# Side-Chain Replacements in an Antibody Fv Directed at an Arthropod UBA-like Domain

The target was the UBA-like domain-containing protein from Arthropoda.

Target sequence: MDSLREQVMINQFVSAAGCARDQAIQLLQSTHWQFETALSMFFQESNACHSNPHFKAVSLVFITISIHVFSHII

Starting binder, an antibody Fv with a heavy chain (HC) and a light chain (LC), each numbered sequentially from its first residue: VH: EVQLVESGGGLVQPGGSLRLSCAASGFTISDHSMHWVRQAPGKGLEWVASIDLKYDYTSYADSVKGRFTISADTSKNTAYLQMNSLRAEDTAVYYCARAIKPFPRSDSEDNGGYWGQGTLVTVSS VL: DIQMTQSPSSLSASVGDRVTITCRASQSTFYFVAWYQQKPGKAPKLLIYSASRLQSGVPSRFSGSRSGTDFTLTISSLQPEDFATYYCQQSFNSPYTFGQGTKVEIK

Folding the sequences together gives this model.
């Protein structure tokens, strides 16, 4: 049951972050499967590579939407 | 005590096949990601393949894709590397390793990072 | 593919020296970088994981740090048993590449 729940989280993370599956697994495992924390960490790293203020604003909105979608599935 | 014991290495001609085994004890391999890493004589470490049984994920280095297959048998707690169409450049010591858990939940949680002793594969005419 | 460029390729040092080895990733690996020690004829041994976390049973003279895509292994006071080859590895994205290695030798 925990394995199935984790696989759903991986799929949702890949969809939300647009990353490779092994990257999603690594980020979720490293945050003890805390979806919001992992997603925030991913987009925070992307923001560090981009100086564009619009990217930072879009990333925050994307994180908020992704957390909402995740909460309705779990 | 966590242990990984590789076996199945030996001398094989080019184009031949060999199956390596990695017998695990002290943990359940289905709870971890497992790796094969090789080292040619006098050279550095090269990742070869990985398997994660829990998430049904396998991956391979480009140099071995289509020729090597990583697998595991949970009833024997053993990982395998099937090596086909072997080439001279595949000559190396092959290590089995258990993946690191990057952030263990507690100081007492085993984070991985274990390696076997290695098994030598020599591909020569 | 993420390449890990390790430097120097070798160094000579005396017991008690502070030794620094660097590894640069070609792309972000986040903190998913490990450092290994390997002695001749032996399997690699994990020293540092997650860029800066000390593996259980590893002496505290070993430390790791990250600045962006630059990773550093430091030995604060080199001991006789530390003469070995050191490798970094990223585990963020397949292929899980190693650096080329750094051989630490007795001066």
């Amino acid at each position: 049951m925990d394995s199935l729940r984790e696989q759903v989280m991986i799929n949702q993370f890949v969809s939300a972050a647009g990353c490779a599956r092994d990257q999603a697994i690594q980020l979720l495992q490293s945050t003890h499967w805390q979806f919001e924390t992992a997603l925030s960490m991913f987009f925070q790293e992307s923001n560090a590579c981009h100086s564009n203020p619009h990217f930072k604003a879009v990333s925050l909105v994307f994180i908020t939407i992704s957390i909402h979608v995740f909460s309705h599935i779990i | 005590e966590v242990q990984l014991v590789e076996s199945g290495g030996g001398l094989v001609q080019p184009g031949g096949s060999l199956r390596l085994s990695c017998a695990a004890s002290g943990f359940t391999i289905s709870d971890h990601s497992m790796h094969w890493v090789r080292q040619a004589p006098g050279k550095g470490l090269e990742w070869v393949a990985s398997i994660d049984l829990k998430y049904d994920y396998t991956s391979y280095a480009d140099s071995v894709k289509g020729r090597f297959t990583i697998s595991a048998d949970t009833s024997k707690n053993t990982a395998y590397l099937q090596m086909n169409s072997l080439r001279a450049e595949d000559t190396a010591v092959y290590y089995c390793a258990r993946a690191i858990k990057p952030f263990p939940r507690s100081d007492s949680e085993d984070n991985g990072g274990y390696w076997g002793q290695g098994t030598l594969v020599t591909v020569s005419s | 593919d993420i390449q890990m460029t390790q430097s120097p390729s070798s160094l000579s040092a005396s017991v008690g020296d502070r030794v620094t080895i660097t590894c640069r990733a070609s792309q972000s690996t986040f903190y998913f970088v490990a450092w290994y020690q390997q002695k001749p004829g032996k399997a690699p041994k994990l020293l540092i994981y997650s860029a800066s976390r000390l593996q259980s049973g590893v002496p505290s003279r070993f430390s790791g740090s990250r600045s962006g895509t630059d990773f550093t292994l430091t030995i604060s006071s080199l001991q006789p048993e530390d003469f070995a080859t050191y490798y970094c590895q990223q585990s963020f994205n397949s292929p899980y590449t190693f650096g080329q290695g750094t051989k630490v030798e007795i001066k």

Every effect on binding reported here was computed from a modelled interface, not measured in an experiment, and the structures were likewise models.

## 1. HC F103L and R105I

Introducing two CDR-H3 replacements into the starting binder, F to L at position 103 and R to I at position 105, was predicted to leave its affinity for the target about unchanged. HC F103 had packed against S30 of the target, and L103 kept that contact while also reaching H32. HC R105 had packed against H32, whereas I105 made no steady contact. One hydrophobic side chain had stood in for another at position 103, which may have made up for the contact lost at position 105. The starting binder remained the parent sequence.

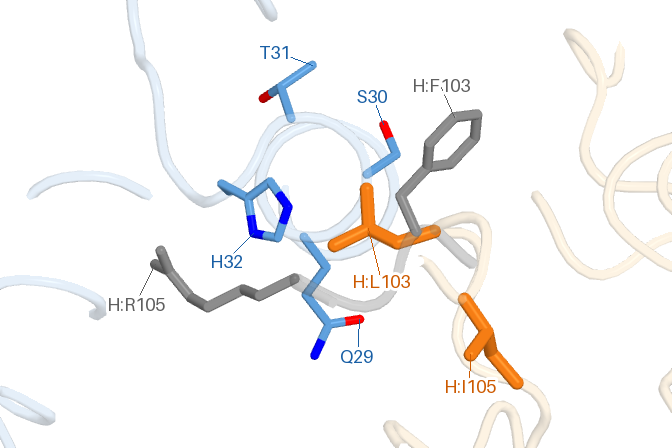
Close-up of HC F103L and R105I near target residues Q29, S30, T31 and H32, with the old side chains in gray, the new ones in orange and the target's residues in blue. Throughout, dashed lines are the polar contacts of just the one model drawn; the text follows the consensus of the predictions, so the two can differ.

## 2. HC F103D and LC N93T

The predicted binding outcome for F to D at HC position 103 together with N to T at LC position 93, with the parent sequence as the point of comparison, was a plain gain. In CDR-H3, F103 had packed against S30; D103 instead packed against H32 and formed a hydrogen bond with it, while the neighboring HC P104 took up packing on S30. In CDR-L3, N93 had only packed against the target's Q23, and T93 added a hydrogen bond. Both new side chains thus paired with polar target residues, a likely source of the gain, although the two effects could not be separated. This design became the parent sequence.

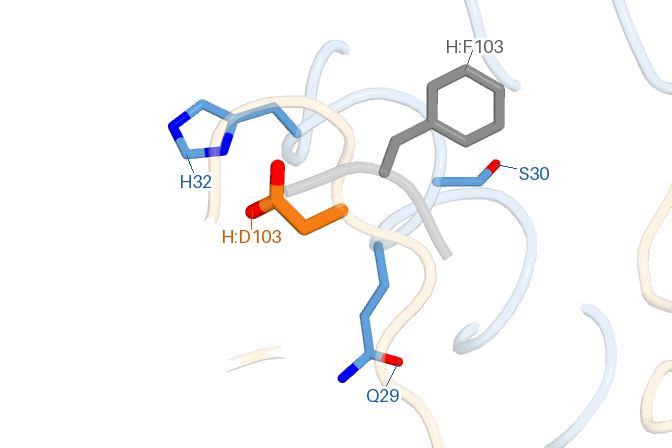
Close-up of HC F103D near target residues Q29, S30 and H32.

## 3. LC F30H, F92H and S94K

The model suggested that three LC replacements, F to H at position 30, F to H at position 92 and S to K at position 94, severely hindered recognition of the target. In the parent sequence, F30 of CDR-L1 packed against L27, M41, F42 and E45, and F92 of CDR-L3 packed against Q23 and L27. S94 contributed a hydrogen bond from its backbone to D22. The modelled complex could not be placed with confidence once the three changes were made, so no new contacts could be read. Exchanging two phenylalanines for the more polar histidine probably suited the greasy surface around L27 poorly, but the share of each replacement stayed unknown. The parent sequence was kept.

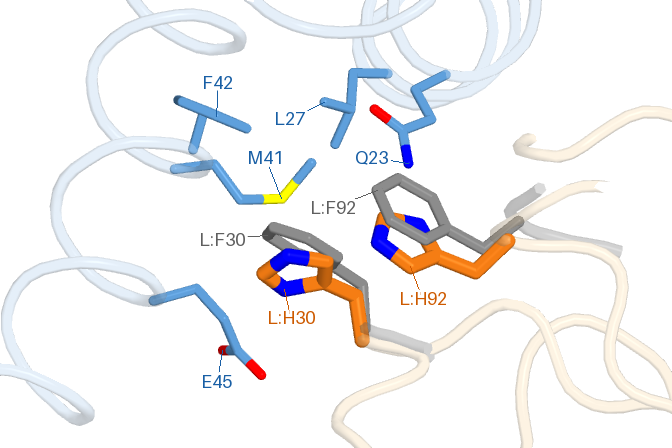
Close-up of LC F30H and F92H, laid onto the earlier design's pose, near target residues Q23, L27, M41, F42 and E45.

## 4. HC D103L and R105N

Relative to the parent sequence, D to L at position 103 and R to N at position 105, both in CDR-H3, seemed to leave predicted complex formation with the target about unaffected. D103 had packed against H32 and hydrogen-bonded to it; L103 packed against both S30 and H32 but lost the hydrogen bond. R105 had also packed against and hydrogen-bonded to H32, and N105 made no steady contact. The wider packing of leucine may have offset the lost polar contacts. The result also left open how much D103 had contributed to the gain in step 2. The parent sequence did not change.

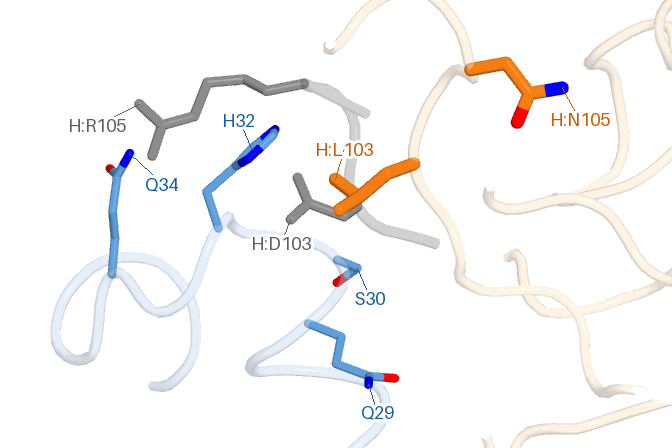
Close-up of HC D103L and R105N near target residues Q29, S30, H32 and Q34.

## 5. HC I100R and LC F30W

For the binder carrying I to R at HC position 100 and F to W at LC position 30, the predicted association with the target was about on par with the parent sequence. HC I100, in CDR-H3, had hardly met the target's Q26, and R100 found no steady contact of its own. In CDR-L1, W30 still packed against L27, F42 and E45 but no longer against M41. Packing by LC S28 on E45 and by LC T93 on Q23 was also lost. Tryptophan kept a large aromatic surface at position 30, which may explain why so little changed. Neither replacement was carried forward.

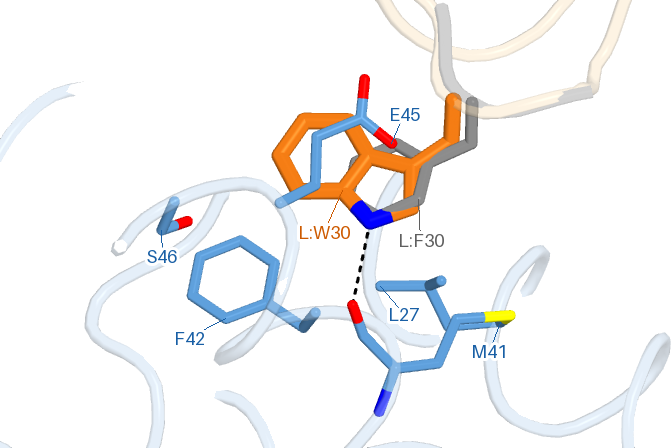
Close-up of LC F30W near target residues L27, M41, F42, E45 and S46.

## 6. HC D103H, LC S28R and LC S94H

Introducing D to H at HC position 103, S to R at LC position 28 and S to H at LC position 94 was predicted to decrease the binder's affinity for the target. HC H103 left H32 and packed instead against L27, M41 and E45. LC S28 had packed against and hydrogen-bonded to E45, while R28 made no steady contact despite its opposite charge. LC H94 packed against A20 and kept a hydrogen bond to D22. Elsewhere, HC Y55 lost its backbone hydrogen bond to R21, HC P104 its packing on S30, and LC S91 its hydrogen bond to Q26. These scattered losses suggested that the new contacts came at the expense of established ones. The parent sequence stood.

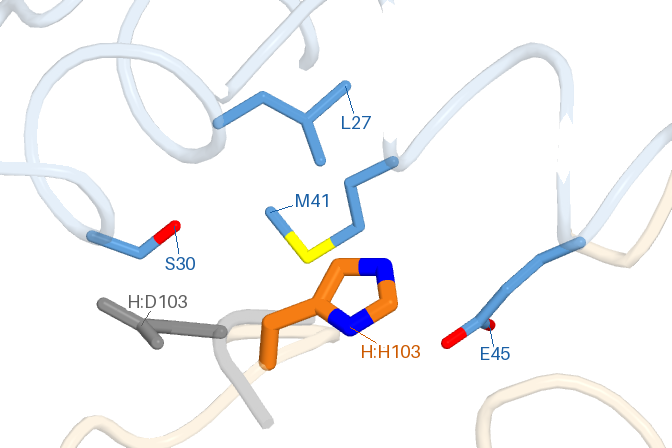
Close-up of HC D103H, with the old binder laid onto the new pose, near target residues L27, S30, M41 and E45.

## 7. LC F92I and S94K

The predicted binding outcome for F to I at position 92 and S to K at position 94, both in CDR-L3, was a loss against the parent sequence. F92 had packed against Q23 and L27. I92 packed against Q23 and Q26 and gained a backbone hydrogen bond to Q23, but it gave up L27. K94 packed against D22 and formed a salt bridge with it, where S94 had offered only a backbone hydrogen bond. The added charge pairing evidently did not rescue the design; losing the aromatic contact with L27 was one plausible reason. Contacts from HC D103 to H32, LC S91 to Q26 and LC T93 to Q23 also fell away, while HC P102 gained a backbone hydrogen bond with S30. The parent sequence was retained.

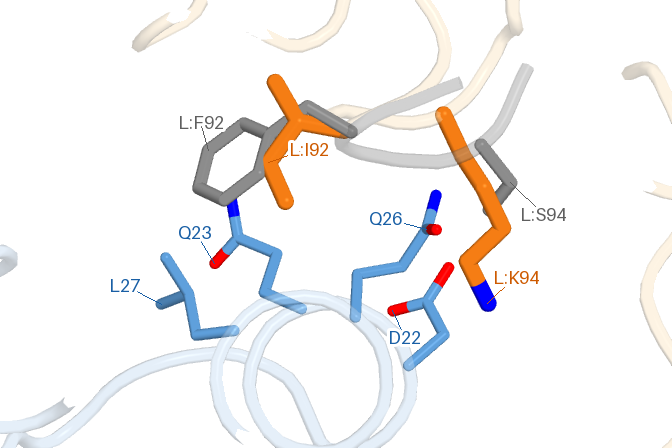
Close-up of LC F92I and S94K near target residues D22, Q23, Q26 and L27.

## 8. LC Y31R and F92V

The model suggested that Y to R at position 31 and F to V at position 92, both in LC, hindered recognition of the target. Y31, in CDR-L1, had packed against S30 and hydrogen-bonded to it, and R31 made no steady contact. V92 still packed against Q23 but, like I92 before it, did not reach L27. LC T93 exchanged its contacts with Q23 for a hydrogen bond to D22, and HC Y55 no longer packed against E6. The smaller, non-aromatic side chain at position 92 may have contributed, though the change at position 31 could not be excluded. Neither replacement was kept.

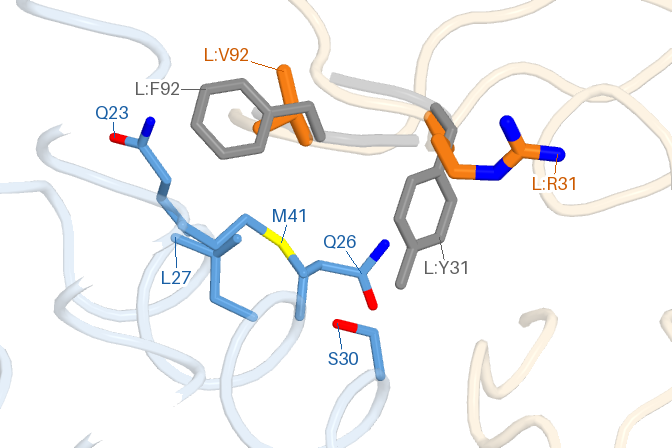
Close-up of LC F92V and Y31R near target residues Q23, Q26, L27, S30 and M41.

## 9. HC K101Y and LC F30Y

Relative to the parent sequence, K to Y at HC position 101 and F to Y at LC position 30 seemed to favor predicted complex formation with the target, by a plain margin. HC K101, in CDR-H3, had scarcely met Q29; Y101 packed against Q29 and hydrogen-bonded to W33. LC Y30 preserved the packing of F30 on L27, M41, F42 and E45 and added hydrogen bonds to the backbone of F42 and S46. Tyrosine offers both an aromatic ring and a polar hydroxyl, which plausibly suited both sites. Only the packing of LC S28 on E45 was lost. The design became the new parent sequence, with credit shared between the two changes.

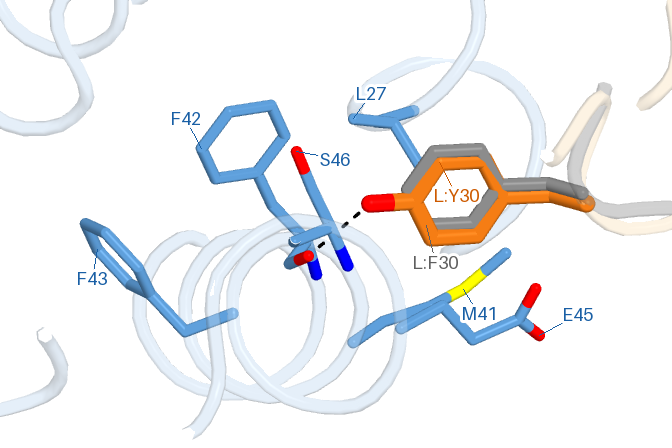
Close-up of LC F30Y near target residues L27, M41, F42, F43, E45 and S46.

## 10. HC R105D and LC Y31S

For the binder carrying R to D at HC position 105 and Y to S at LC position 31, the predicted association with the target was about on par with the parent sequence. HC R105 had packed against H32, and D105 hardly met it. LC Y31 had packed against S30 and M41 and hydrogen-bonded to S30, and the much smaller S31 made no steady contact. The lost contacts did not explain why the prediction held steady. The parent sequence was left as it was.

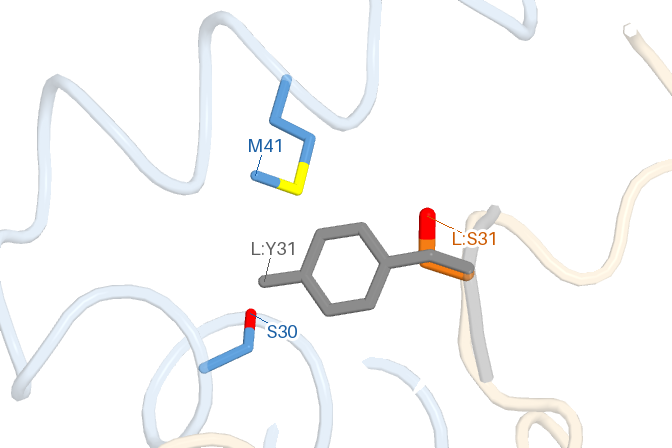
Close-up of LC Y31S near target residues S30 and M41.

## 11. HC Y55M, HC Y101T and LC S28Y

Introducing Y to M at HC position 55, Y to T at HC position 101 and S to Y at LC position 28 was predicted to decrease the binder's affinity for the target by a large margin. HC Y55, in CDR-H2, had packed against E6, I10, I25 and W33, hydrogen-bonded to E6, and made a backbone hydrogen bond to R21. M55 kept only the packing on I25 and W33. T101 lost the contacts with Q29 and W33. LC Y28 kept its hydrogen bond to E45 and added packing there, yet LC R66 lost its salt bridge with the same residue. Methionine cannot hydrogen-bond to E6 as tyrosine did, a likely part of the loss. The parent sequence was retained.

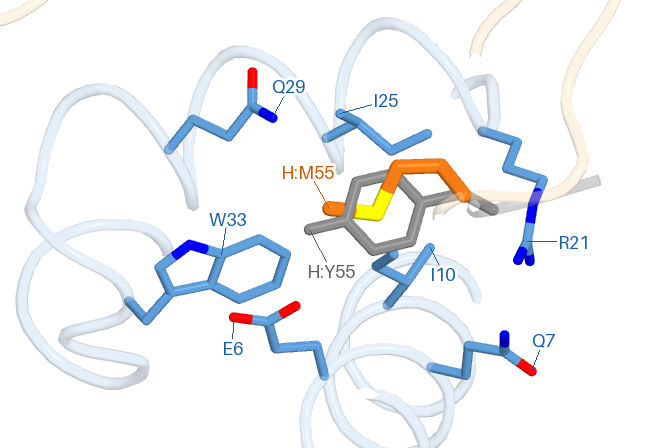
Close-up of HC Y55M near target residues E6, Q7, I10, R21, I25, Q29 and W33.

## 12. HC K54D, HC Y55G and LC S94G

The predicted binding outcome for K to D at HC position 54, Y to G at HC position 55 and S to G at LC position 94 was a large loss against the parent sequence. HC K54 had packed against S3 and formed a salt bridge with E6, beside the contacts of Y55 with E6, I10, I25 and W33. LC S94 had held D22 through its backbone. The model gave no trustworthy placement for the changed binder, so its contacts could not be compared. Aspartate would be expected to repel the like-charged E6, and glycine has no side chain with which to replace tyrosine's packing. None of the three was carried forward.

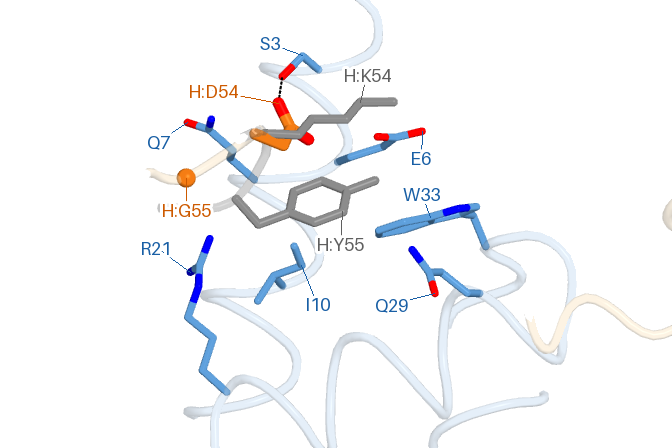
Close-up of HC Y55G and K54D near target residues S3, E6, Q7, I10, R21, Q29 and W33.

## 13. HC Y57W, HC Y101L and LC F32Y

The model suggested that Y to W at HC position 57, Y to L at HC position 101 and F to Y at LC position 32 strongly hindered recognition of the target. HC Y57, in CDR-H2, had packed against and hydrogen-bonded to D22; W57 packed against D22 and I25 without the hydrogen bond. L101 made no steady contact. LC Y32 gained hydrogen bonds to S30 and the backbone of Q26, but lost the packing of F32 on L27 and M41. The lost polar contacts at the two HC positions may have mattered, but the three effects could not be untangled. The parent sequence was unchanged.

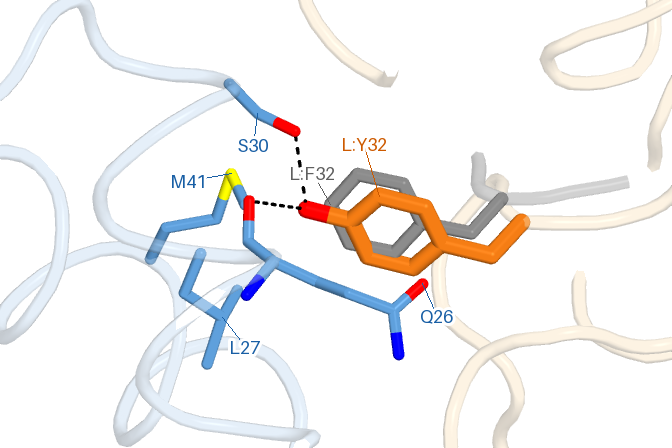
Close-up of LC F32Y near target residues Q26, L27, S30 and M41.

## 14. HC Y55S, Y57K and R105L

Relative to the parent sequence, three HC replacements, Y to S at position 55, Y to K at position 57 and R to L at position 105, seemed to disfavor predicted complex formation with the target by a large margin. Y55 and Y57 had together engaged E6, I10, D22, I25 and W33, while R105 packed against H32. The altered complex was not modelled with confidence, and the new contacts remained unknown. Serine is too small to replace the broad packing of tyrosine at position 55, which probably weighed in the result. The parent sequence was kept.

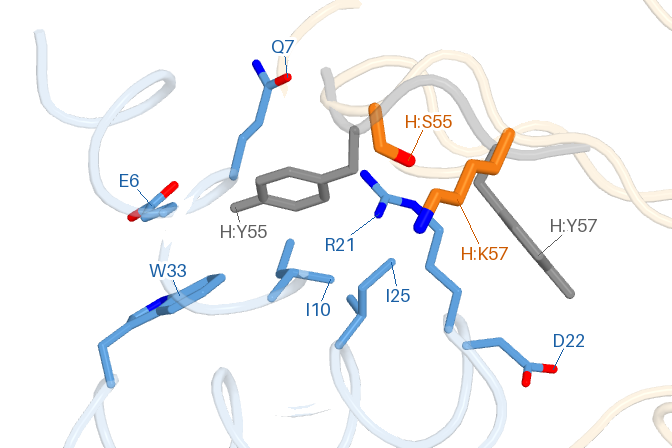
Close-up of HC Y55S and Y57K, laid onto the earlier design's pose, near target residues E6, Q7, I10, R21, D22, I25 and W33.

## 15. HC Y101W and LC T93V

For the binder carrying Y to W at HC position 101 and T to V at LC position 93, the predicted association with the target was strongly disfavored relative to the parent sequence. HC W101 packed against Q26 instead of Q29 and lost the hydrogen bond to W33. LC V93 still packed against Q23 but could not hydrogen-bond through its nonpolar side chain. HC P102 also lost its packing on Q29 and S30, and HC K54 its packing on S3. The bulkier tryptophan may have disturbed the neighboring CDR-H3 contacts. Neither replacement was adopted.

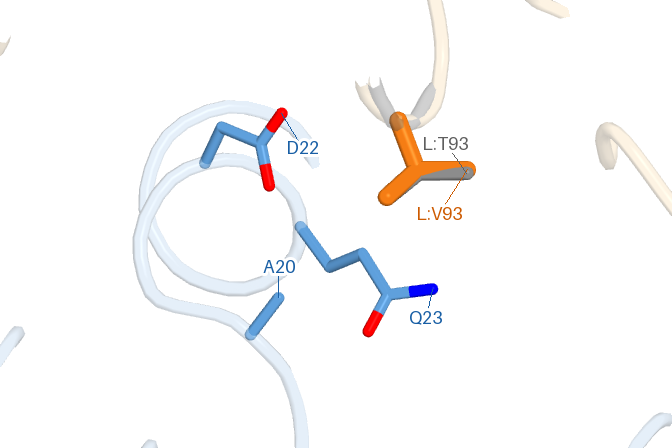
Close-up of LC T93V near target residues A20, D22 and Q23.

## 16. HC D52Y, Y55R and D110E

Introducing three HC replacements, D to Y at position 52, Y to R at position 55 and D to E at position 110, was predicted to increase the binder's affinity for the target by a plain margin. D52, in CDR-H2, had made no steady contact; Y52 packed against I25 and Q29 and hydrogen-bonded to Q29. R55 formed a salt bridge with E6 and a hydrogen bond to Q29, kept packing on I25 and W33, and retained the backbone hydrogen bond to R21. HC K54 lost its own salt bridge with E6, and LC Y31 its hydrogen bond to S30. Position 110, in CDR-H3, made no steady contact before or after. Arginine's positive charge plausibly suited E6, but Y52 may have contributed as much. The design became the parent sequence.

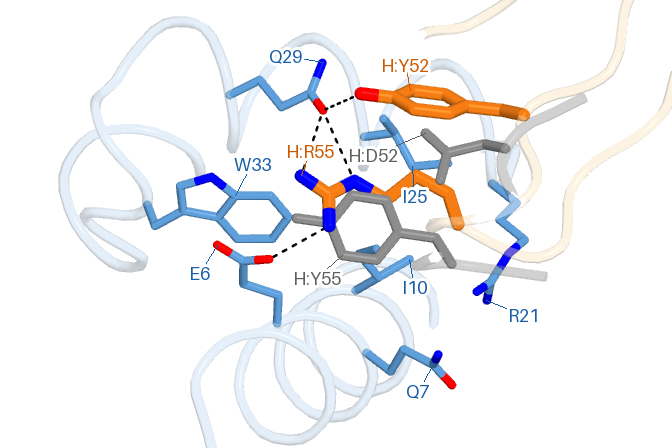
Close-up of HC Y55R and D52Y near target residues E6, Q7, I10, R21, I25, Q29 and W33.

## 17. HC Y57I, LC Y31S and LC Y96F

The predicted binding outcome for Y to I at HC position 57, Y to S at LC position 31 and Y to F at LC position 96, with the parent sequence as the point of comparison, was a loss. HC I57 kept packing on R21 but lost both the packing on D22 and the hydrogen bond to it. LC F96, in CDR-L3, lost its hydrogen bond to D22 as well, and S31 made no steady contact with S30 or M41. HC K54 regained a salt bridge with E6, and LC T93 gained a hydrogen bond to D22, but HC Y52 lost its packing on I25 and Q29. Removing two hydroxyl groups that had served the charged D22 probably contributed. The parent sequence from step 16 was retained.

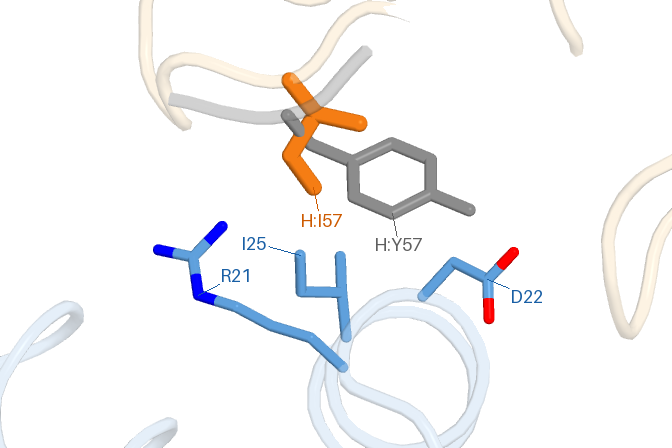
Close-up of HC Y57I near target residues R21, D22 and I25.

## The final design and what the target favored

The best design overall was the one from step 16, predicted to bind far better than the starting binder. It carried D52Y, Y55R, K101Y, F103D and D110E in HC, and F30Y and N93T in LC.

Final binder: VH: EVQLVESGGGLVQPGGSLRLSCAASGFTISDHSMHWVRQAPGKGLEWVASIYLKRDYTSYADSVKGRFTISADTSKNTAYLQMNSLRAEDTAVYYCARAIYPDPRSDSEENGGYWGQGTLVTVSS VL: DIQMTQSPSSLSASVGDRVTITCRASQSTYYFVAWYQQKPGKAPKLLIYSASRLQSGVPSRFSGSRSGTDFTLTISSLQPEDFATYYCQQSFTSPYTFGQGTKVEIK

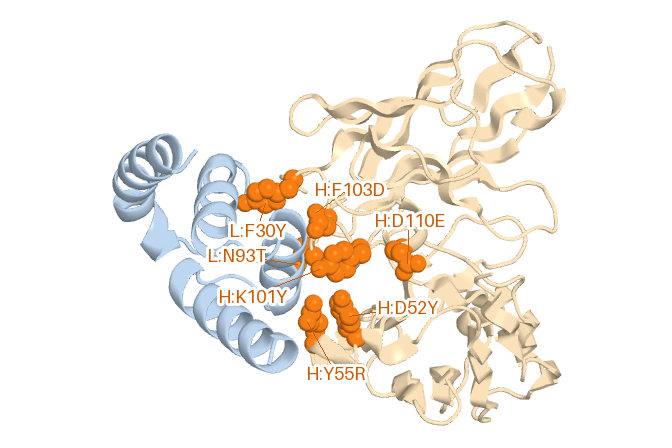
The whole final complex, with the target in pale blue, the binder in pale orange and the side chains that differ from the start shown as orange spheres.

The predictions favored a binder that matched two kinds of surface. Around E6 and D22, they favored polar or positively charged partners that also packed. At HC position 55, tyrosine and then arginine served E6, while methionine, glycine and serine all appeared in strongly losing combinations. At HC position 57, tyrosine was best kept for D22, since tryptophan, lysine and isoleucine each accompanied a loss.

Around L27, M41 and F42, the predictions favored aromatic side chains from LC. Position 30 accepted phenylalanine or tryptophan and did best with tyrosine, whereas histidine fell in a failing trio. Position 92 favored phenylalanine; histidine, isoleucine and valine all came with losses. Position 32 was best left as phenylalanine, on the evidence of one combined step.

In CDR-H3, HC position 101 favored tyrosine, which reached Q29 and W33; threonine, leucine and tryptophan all coincided with large losses. Positions 103 and 105 appeared more forgiving, with aspartate or leucine serving at 103 and several changes at 105 costing little when Y55 and Y57 were left intact. At LC position 93, threonine was favored for its hydrogen bond to Q23. Changes at LC positions 28 and 94 appeared only in losing combinations, so leaving both as serine was the cautious choice.

Because every step joined at least two replacements, these preferences describe positions more safely than single substitutions, and all of them remain predictions awaiting experiment.